Designing an antibody against a DUF2190 family protein

The target is a DUF2190 family protein from Hyphomicrobiales.

Target sequence: MKTFIQDGQVVPMTAPAGGVTSGTAYLIGGVVVVAMQDAAVGAKFPAMVDGCMWLPKQPALAIAEGSVLYWDNTNKYLTTTTASNTKCGFAYNGGALAADAQIQIRLYAQSQ

Starting antibody Fv, numbered sequentially along each chain: VH: EVQLVESGGVLVKPGGSLKLSCAASGFTFSNYWMSWVRQTPEKRLEWVATIDDDGKYKYYTDDVKGRFTVSRDNARNNLFLQMSHLRSEDTGIYYCSRGHRSLYFEFWGRGTTLTVSS VL: DIQMTQSPTSLSVSVGETVTITCRISENIGKFLAWYQQKEGKSPQLLVYAASNLADGVPSRFSGSGSGTQYSLKINSLQSEDFGNYYCQHHLKVPLTFGGGTKVEIK

Predicted structure:
Amino acid sequence: MKTFIQDGQVVPMTAPAGGVTSGTAYLIGGVVVVAMQDAAVGAKFPAMVDGCMWLPKQPALAIAEGSVLYWDNTNKYLTTTTASNTKCGFAYNGGALAADAQIQIRLYAQSQ
Amino acid sequence: EVQLVESGGVLVKPGGSLKLSCAASGFTFSNYWMSWVRQTPEKRLEWVATIDDDGKYKYYTDDVKGRFTVSRDNARNNLFLQMSHLRSEDTGIYYCSRGHRSLYFEFWGRGTTLTVSS
Amino acid sequence: DIQMTQSPTSLSVSVGETVTITCRISENIGKFLAWYQQKEGKSPQLLVYAASNLADGVPSRFSGSGSGTQYSLKINSLQSEDFGNYYCQHHLKVPLTFGGGTKVEIK
């Protein structure tokens, strides 16, 4: 009996309220994913759960390379603050300076 | 050469209002985050406020929130600090500073002195 | 707010001596630390940023070091123009805070 279905870098998920926009991060249940295409609420979409990408960064926050990153679903950016935020990866390629609007993250979705 | 010239510091009674100005020259003002830093009579340095390059984000130290407003005029190369409900603890030298993208202070003005006293 | 504790509060030293000033911080700031010098009657001037990088024009007798929650400024062979006040400042995130200062004066 075969229990394997597919490689897990991109998985099908259901678009939450408001739908999803390609290239934007979303908190779905306990995981942070990036939508690979637009989808209306309730539609299936390809969700990237693993990879290297640019995502928004908390303004006026410097982040060192290797820092653990958390998604602030209220403000829609990455931060180093753990409280009320979802761990979703780490900073690479030098991190970010306080004035940078975005940061390079190695995304890895994990259950909290 | 980078020049920052603060003005507007005077003696003010508690509860009063005042607007400080900083004239900037020698650099492209609109490309830089700008800050106000004050020095108390005891020689302590205190960060007061920071404004980003286009004025979208403004940050304040907790004890001035709701009383102070930082602003900028990129057409005239001016930084401002509007102060209200002034207290004796606000007494000090107010410096205009050009911040680096990493929020350290590369250049400091000469300062303007605010005294809040009865 | 990130609390920053400088030590010593003051130093009495002679020209040619080596001085070390320490800044202890209430949380890990990832080497986002600056040092400033303020001479009497003058505005502060940047000496060090990112814990160990000298600002332009700063003499090589100055050096910064440290990581995590503890950082130091060292002045090798102190000169007469080095007397004044020294401040650390973290530049990790807002709100920004300074150390209480260290006065370096002639013995």

All structures and binding effects here are model predictions, not experimental findings.

Light-chain Phe32 rests against the target's Ala62, Ile63 and Ala64, light-chain Lys93 meets target Leu61, and heavy-chain Ser102 grazes target Leu97 and Ala98. After heavy-chain S102D with light-chain F32D and K93R, how well does the antibody bind?

Result: Probably far less well, and no reliable complex emerges. Replacing an aromatic ring with a charge beside nonpolar residues is a plausible cause, though the three substitutions cannot be separated.

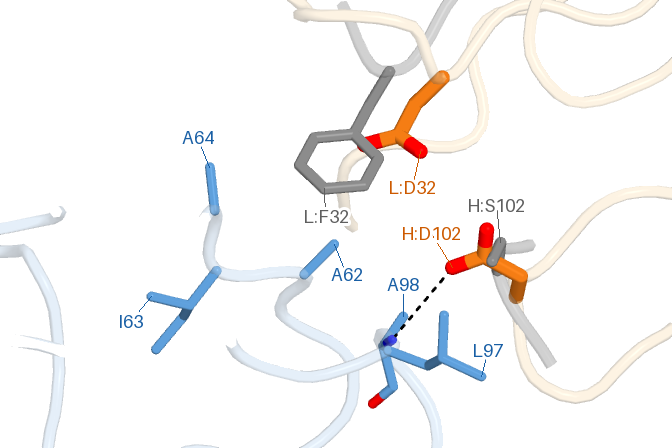
Light-chain F32D and heavy-chain S102D near target Ala62 to Ala64, Leu97 and Ala98, with old side chains gray, new ones orange and target residues blue. In every panel, a dashed line is a polar contact in that particular model; the discussion ignores those that don't recur across predictions.

Heavy-chain Asp53, in CDR-H2, has no lasting contact with the target. What impact does D53K have on binding strength?

Result: Predicted strength increases, and this variant becomes the baseline. Lysine makes no lasting contact either, so contacts do not explain the gain. The charge reversal may act at a distance.

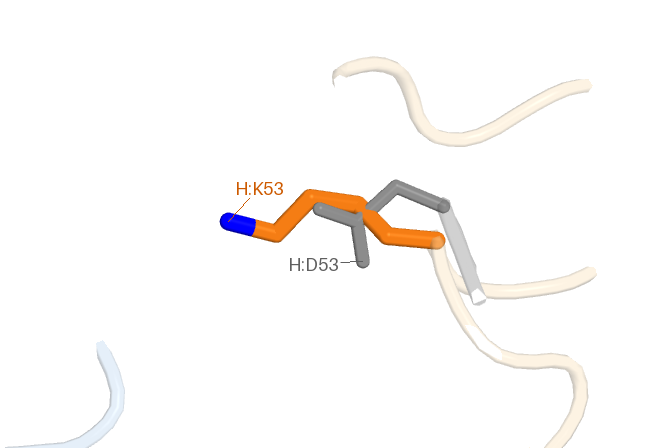
Heavy-chain D53K, with no target residue close enough to draw.

In the heavy chain, Trp33 covers target Ala60 and Ala99, and Tyr59 also meets Ala60. Heavy-chain Arg101 lies against target Leu97, forms backbone hydrogen bonds with Ala98 and Ala99, and makes a salt bridge to Asp100. With W33F, Y59M and R101A, is binding increased, decreased or unchanged?

Result: Sharply decreased in the prediction, with no dependable pose. Alanine cannot form the salt bridge and both aromatic positions shrink, so several losses may add up.

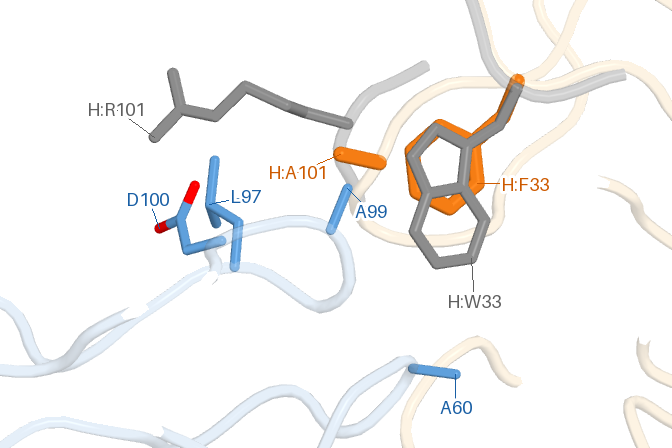
Heavy-chain R101A and W33F overlaid on the baseline pose, with target Ala60, Leu97, Ala99 and Asp100.

Heavy-chain Tyr57 leans on target Pro59, light-chain Val94 on target Ala60, and heavy-chain Arg101 pairs with target Asp100. How does the antibody fare with heavy-chain Y57M and R101N plus light-chain V94A?

Result: It probably binds much less well, and its placement is uncertain. Asparagine lacks arginine's reach and charge, but reduced packing at the other two positions could matter too.

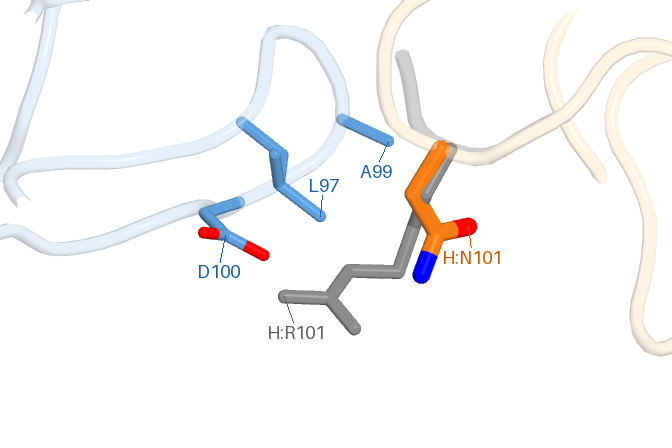
Heavy-chain R101N beside target Leu97, Ala99 and Asp100.

Heavy-chain Tyr104 sits in CDR-H3 without steadily touching the target. What does Y104N do to binding strength?

Result: Computed strength rises, and Y104N joins D53K in the baseline. Asparagine also stays clear of the target, while light-chain Phe32 gains a contact with target Leu97. The smaller residue may let neighboring loops settle differently.

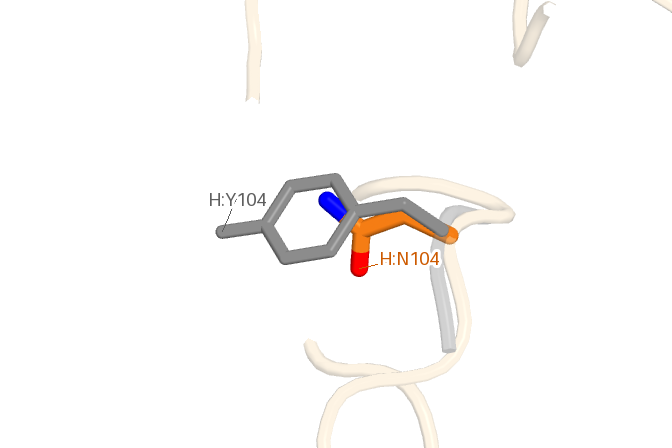
Heavy-chain Y104N, with no target residue within drawing range.

Heavy-chain His100 only brushes target Ala99. Does H100T raise binding, lower it or leave it alone?

Result: Predicted binding is essentially unchanged, and the baseline stays. Threonine brushes Ala99 too, suggesting that the histidine ring contributes little. Heavy-chain Arg101 adds packing against target Asp100, while light-chain Phe32 loses target Leu97.

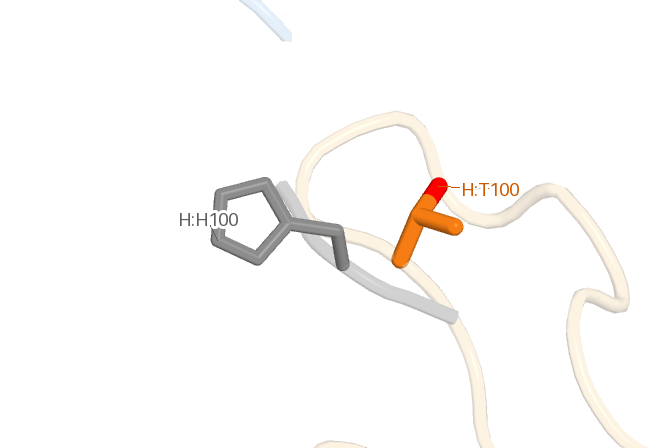
Heavy-chain H100T, with no target residue near enough to show.

Heavy-chain Leu103 sits against target Ala60 and Ala98. After L103W, how well does the antibody bind?

Result: Probably far less well. Yet tryptophan keeps both contacts and adds target Ala99, while heavy-chain Arg101 and Ser102 gain packing on target Asp100 and Leu97. The contacts do not explain the loss, though the large ring may strain a space suited to leucine.

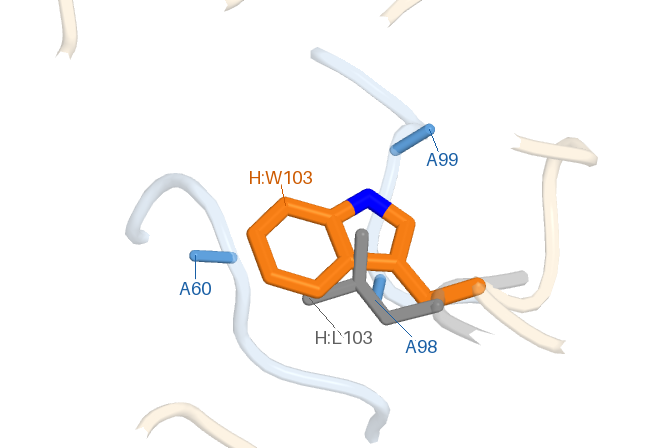
Heavy-chain L103W with target Ala60, Ala98 and Ala99.

Heavy-chain Tyr57 and Tyr59 cover target Pro59 and Ala60, and heavy-chain Arg101 reaches target Asp100. How do Y57R, Y59N and R101K affect binding strength?

Result: Modelled strength falls steeply, with no trustworthy pose. Keeping a positive charge at 101 is not enough in this combination, perhaps because two rings on nonpolar residues give way to polar side chains.

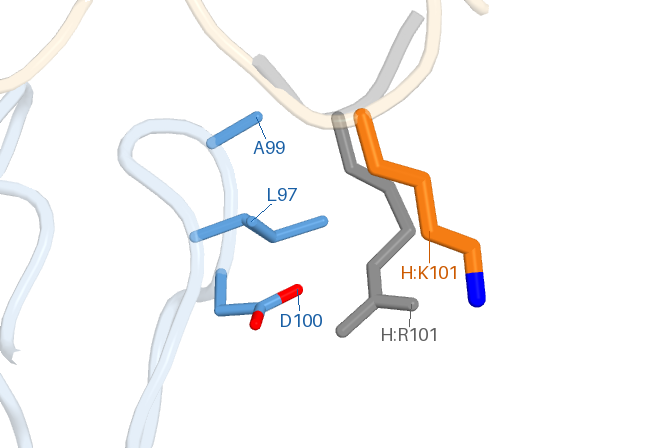
Heavy-chain R101K near target Leu97, Ala99 and Asp100.

Light-chain Val94, in CDR-L3, touches target Ala60. Is binding with V94I stronger, weaker or the same?

Result: About the same in the prediction, so valine stays. Isoleucine keeps the Ala60 contact, as befits a similarly branched, nonpolar side chain, and its extra carbon seems to add nothing.

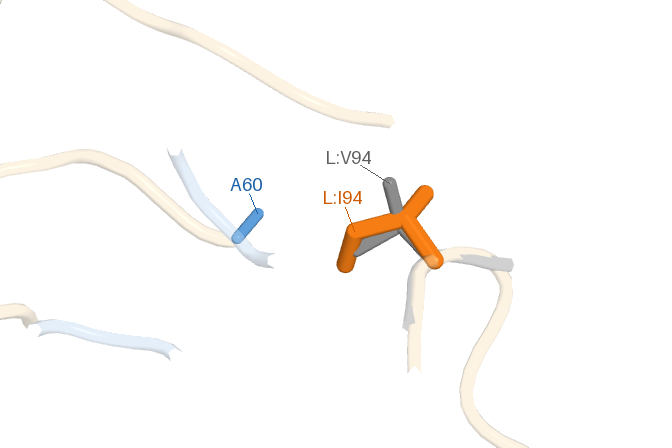
Light-chain V94I against target Ala60.

Light-chain Phe32, in CDR-L1, spans target Ala62, Ile63, Ala64 and Leu97. How well does the F32M variant bind?

Result: Probably less well. Methionine keeps Ala62 and Leu97 but loses Ile63 and Ala64. Gains elsewhere, including a backbone hydrogen bond from light-chain Val94 to target Ala60, do not compensate. A broad ring appears to cover this patch better than a flexible chain.

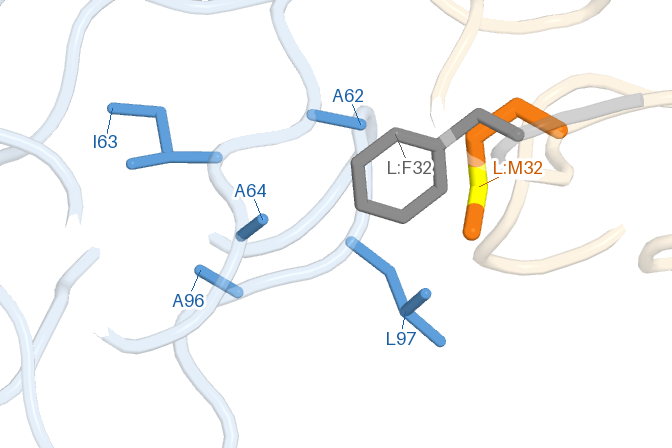
Light-chain F32M with target Ala62, Ile63, Ala64, Ala96 and Leu97.

Heavy-chain Ser102 makes only glancing contact with target Leu97. What is the impact of S102W?

Result: Predicted binding weakens. Tryptophan settles against Leu97, but light-chain Phe32 loses its contact there. The bulky ring may crowd this part of the interface.

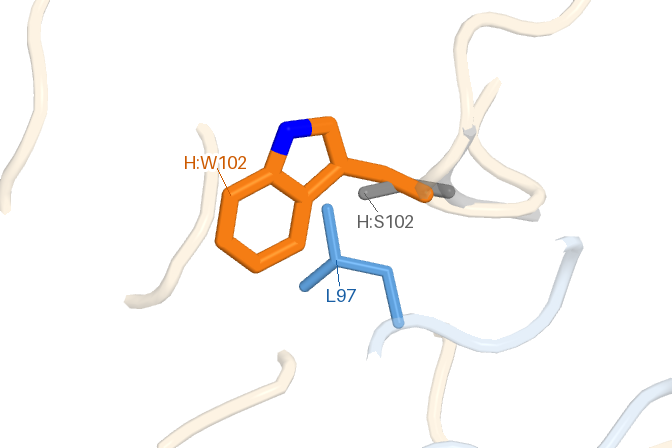
Heavy-chain S102W beside target Leu97.

Heavy-chain Asp54 and Asn104 have no steady target contacts, and heavy-chain Ser102 skims target Leu97. Do D54N, S102D and the reversion N104Y increase binding, decrease it or leave it unchanged?

Result: Computed binding is roughly unchanged, and none is carried forward. Asp102 now lies against Leu97, light-chain Phe32 loses that contact, and positions 54 and 104 stay clear. Opposing effects may cancel. Since S102D is tolerated here, it is unlikely to explain the first variant's collapse alone.

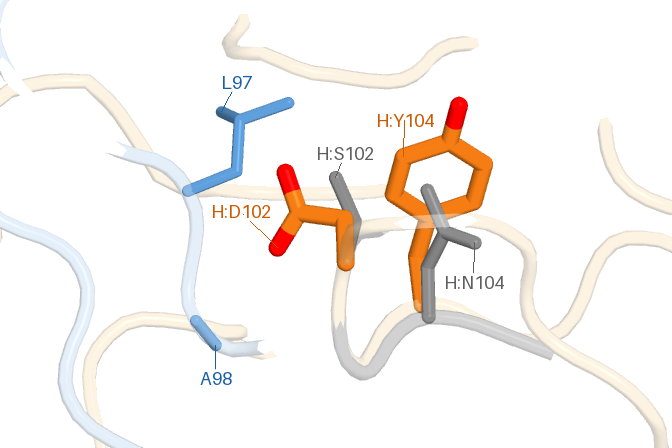
Heavy-chain S102D and N104Y with target Leu97 and Ala98.

Heavy-chain His100 and Ser102 lightly touch target Ala99 and Leu97 respectively, and light-chain Gly30 just reaches target Ala64. After heavy-chain H100T and S102G with light-chain G30F, how well does the antibody bind?

Result: Probably better, and all three enter the baseline. Phe30 packs against Ala64, Thr100 still brushes Ala99, and Gly102 skims Leu97 and Ala98. Light-chain Val94 gains a backbone hydrogen bond to target Ala60. H100T alone made little difference, so the new ring or glycine's flexibility may be responsible, but neither is isolated.

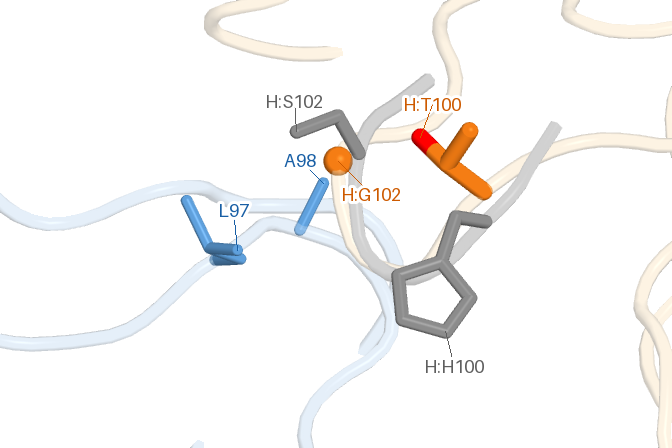
Heavy-chain S102G and H100T near target Leu97 and Ala98.

Light-chain Val94 now holds target Ala60 through both packing and a backbone hydrogen bond. How does V94W change binding strength?

Result: Predicted strength drops greatly, and the complex has no reliable arrangement. A site that accepts isoleucine probably lacks room for tryptophan so close to the target's backbone.

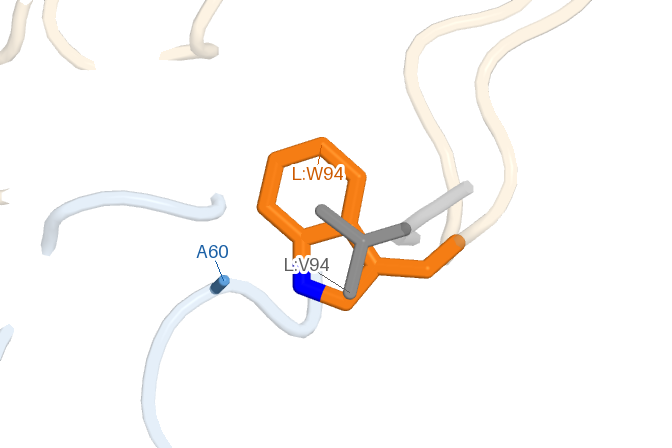
Light-chain V94W next to target Ala60.

Heavy-chain Arg101 engages target Leu97 through Asp100, heavy-chain Gly102 skims target Leu97 and Ala98, and light-chain Lys93 meets target Leu61. With heavy-chain R101F and G102M plus light-chain K93L, does binding rise, fall or hold?

Result: It falls heavily in the model, leaving no credible pose. Phenylalanine cannot pair with Asp100, and methionine may crowd the loop, though the blame cannot be assigned to one substitution.

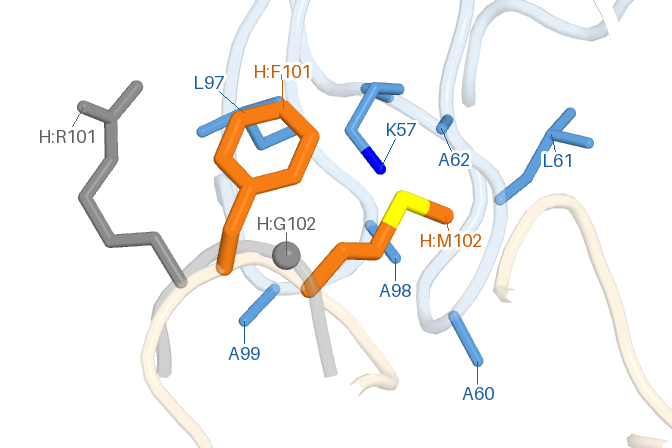
Heavy-chain R101F and G102M overlaid on the baseline pose, with target residues including Ala60 to Ala62 and Leu97 to Ala99.

Light-chain Leu92 and Val94 pack against target Ala62 and Ala60 respectively, each with a backbone hydrogen bond, while heavy-chain Thr100 grazes target Ala99. How does the antibody fare after heavy-chain T100L with light-chain L92K and V94K?

Result: It probably binds much less well. Lys92 keeps its backbone bond and adds another hydrogen bond to Ala62's backbone, but loses the packing. Lys94 scarcely reaches Ala60, Leu100 has no steady contact, and heavy-chain Arg101 loses its bond to target Ala98. Charged side chains seem a poor match for these alanines, although T100L may contribute.

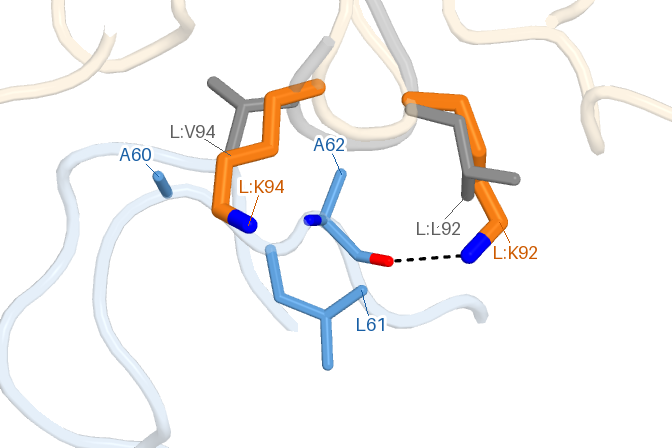
Light-chain L92K and V94K with target Ala60, Leu61 and Ala62.

Heavy-chain Trp33, in CDR-H1, bridges target Ala60 and Ala99. What impact does W33Y have?

Result: Binding is predicted to weaken. Tyrosine keeps Ala99 but loses Ala60, suggesting that it takes tryptophan's double ring to span both target loops.

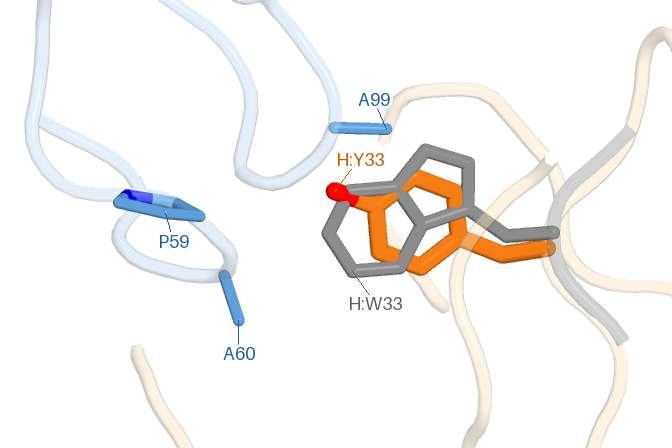
Heavy-chain W33Y with target Pro59, Ala60 and Ala99.

Heavy-chain Tyr59 meets target Ala60, heavy-chain Thr100 brushes target Ala99, and light-chain Phe32 covers target Ala62 to Ala64 and Leu97. Is binding increased, decreased or unchanged by heavy-chain Y59I and T100V with light-chain F32L?

Result: Greatly decreased in the prediction, with no dependable pose. All three replacements are nonpolar, so hydrophobicity alone seems insufficient. Losing two flat rings is a likely cause, consistent with F32M.

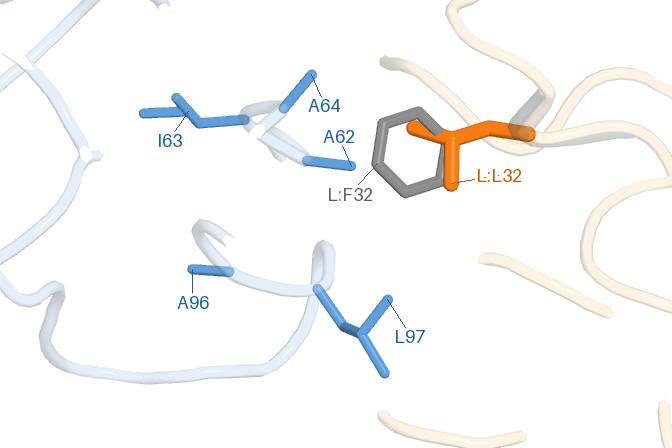
Light-chain F32L overlaid on the baseline pose, with target Ala62 to Ala64, Ala96 and Leu97.

The best design overall carries heavy-chain D53K, H100T, S102G and Y104N with light-chain G30F. It is predicted to bind far better than the starting antibody, through a confidently modelled interface.

Final sequence: VH: EVQLVESGGVLVKPGGSLKLSCAASGFTFSNYWMSWVRQTPEKRLEWVATIDKDGKYKYYTDDVKGRFTVSRDNARNNLFLQMSHLRSEDTGIYYCSRGTRGLNFEFWGRGTTLTVSS VL: DIQMTQSPTSLSVSVGETVTITCRISENIFKFLAWYQQKEGKSPQLLVYAASNLADGVPSRFSGSGSGTQYSLKINSLQSEDFGNYYCQHHLKVPLTFGGGTKVEIK

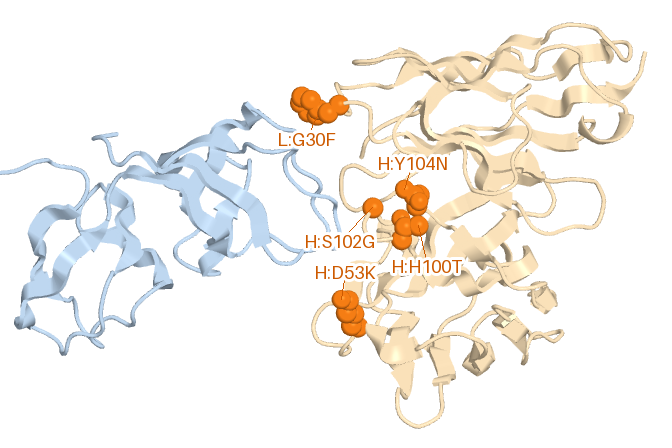
The final complex, with the target pale blue, the antibody pale orange and side chains that differ from the start as orange spheres.

So what does this target want? It offers two largely nonpolar loops, Pro59 to Ala64 and Ala96 to Asp100, and the predictions favor covering them with broad rings. Heavy-chain Trp33 and light-chain Phe32 each bridge both loops and have the clearest support. Heavy-chain Tyr57 and Tyr59 cover target Pro59 and Ala60, and light-chain Phe30 covers target Ala64.

The predictions also favor keeping heavy-chain Arg101, with its backbone bonds and salt bridge to target Asp100. Every variant lacking it fares far worse, though each carries other substitutions. Moderate nonpolar side chains suit the close contacts: leucine at heavy-chain 103 and light-chain 92, and valine or isoleucine at light-chain 94. Light-chain Lys93 stays against target Leu61. The favored design has small residues at heavy-chain 100 and 102 and, away from the target, heavy-chain Lys53 and Asn104.

The predictions argue against tryptophan at heavy-chain 102 or 103 or light-chain 94, against shrinking the bridging rings and, more tentatively, against placing charges on the target's alanines. Added contacts alone are no guarantee of better predicted binding.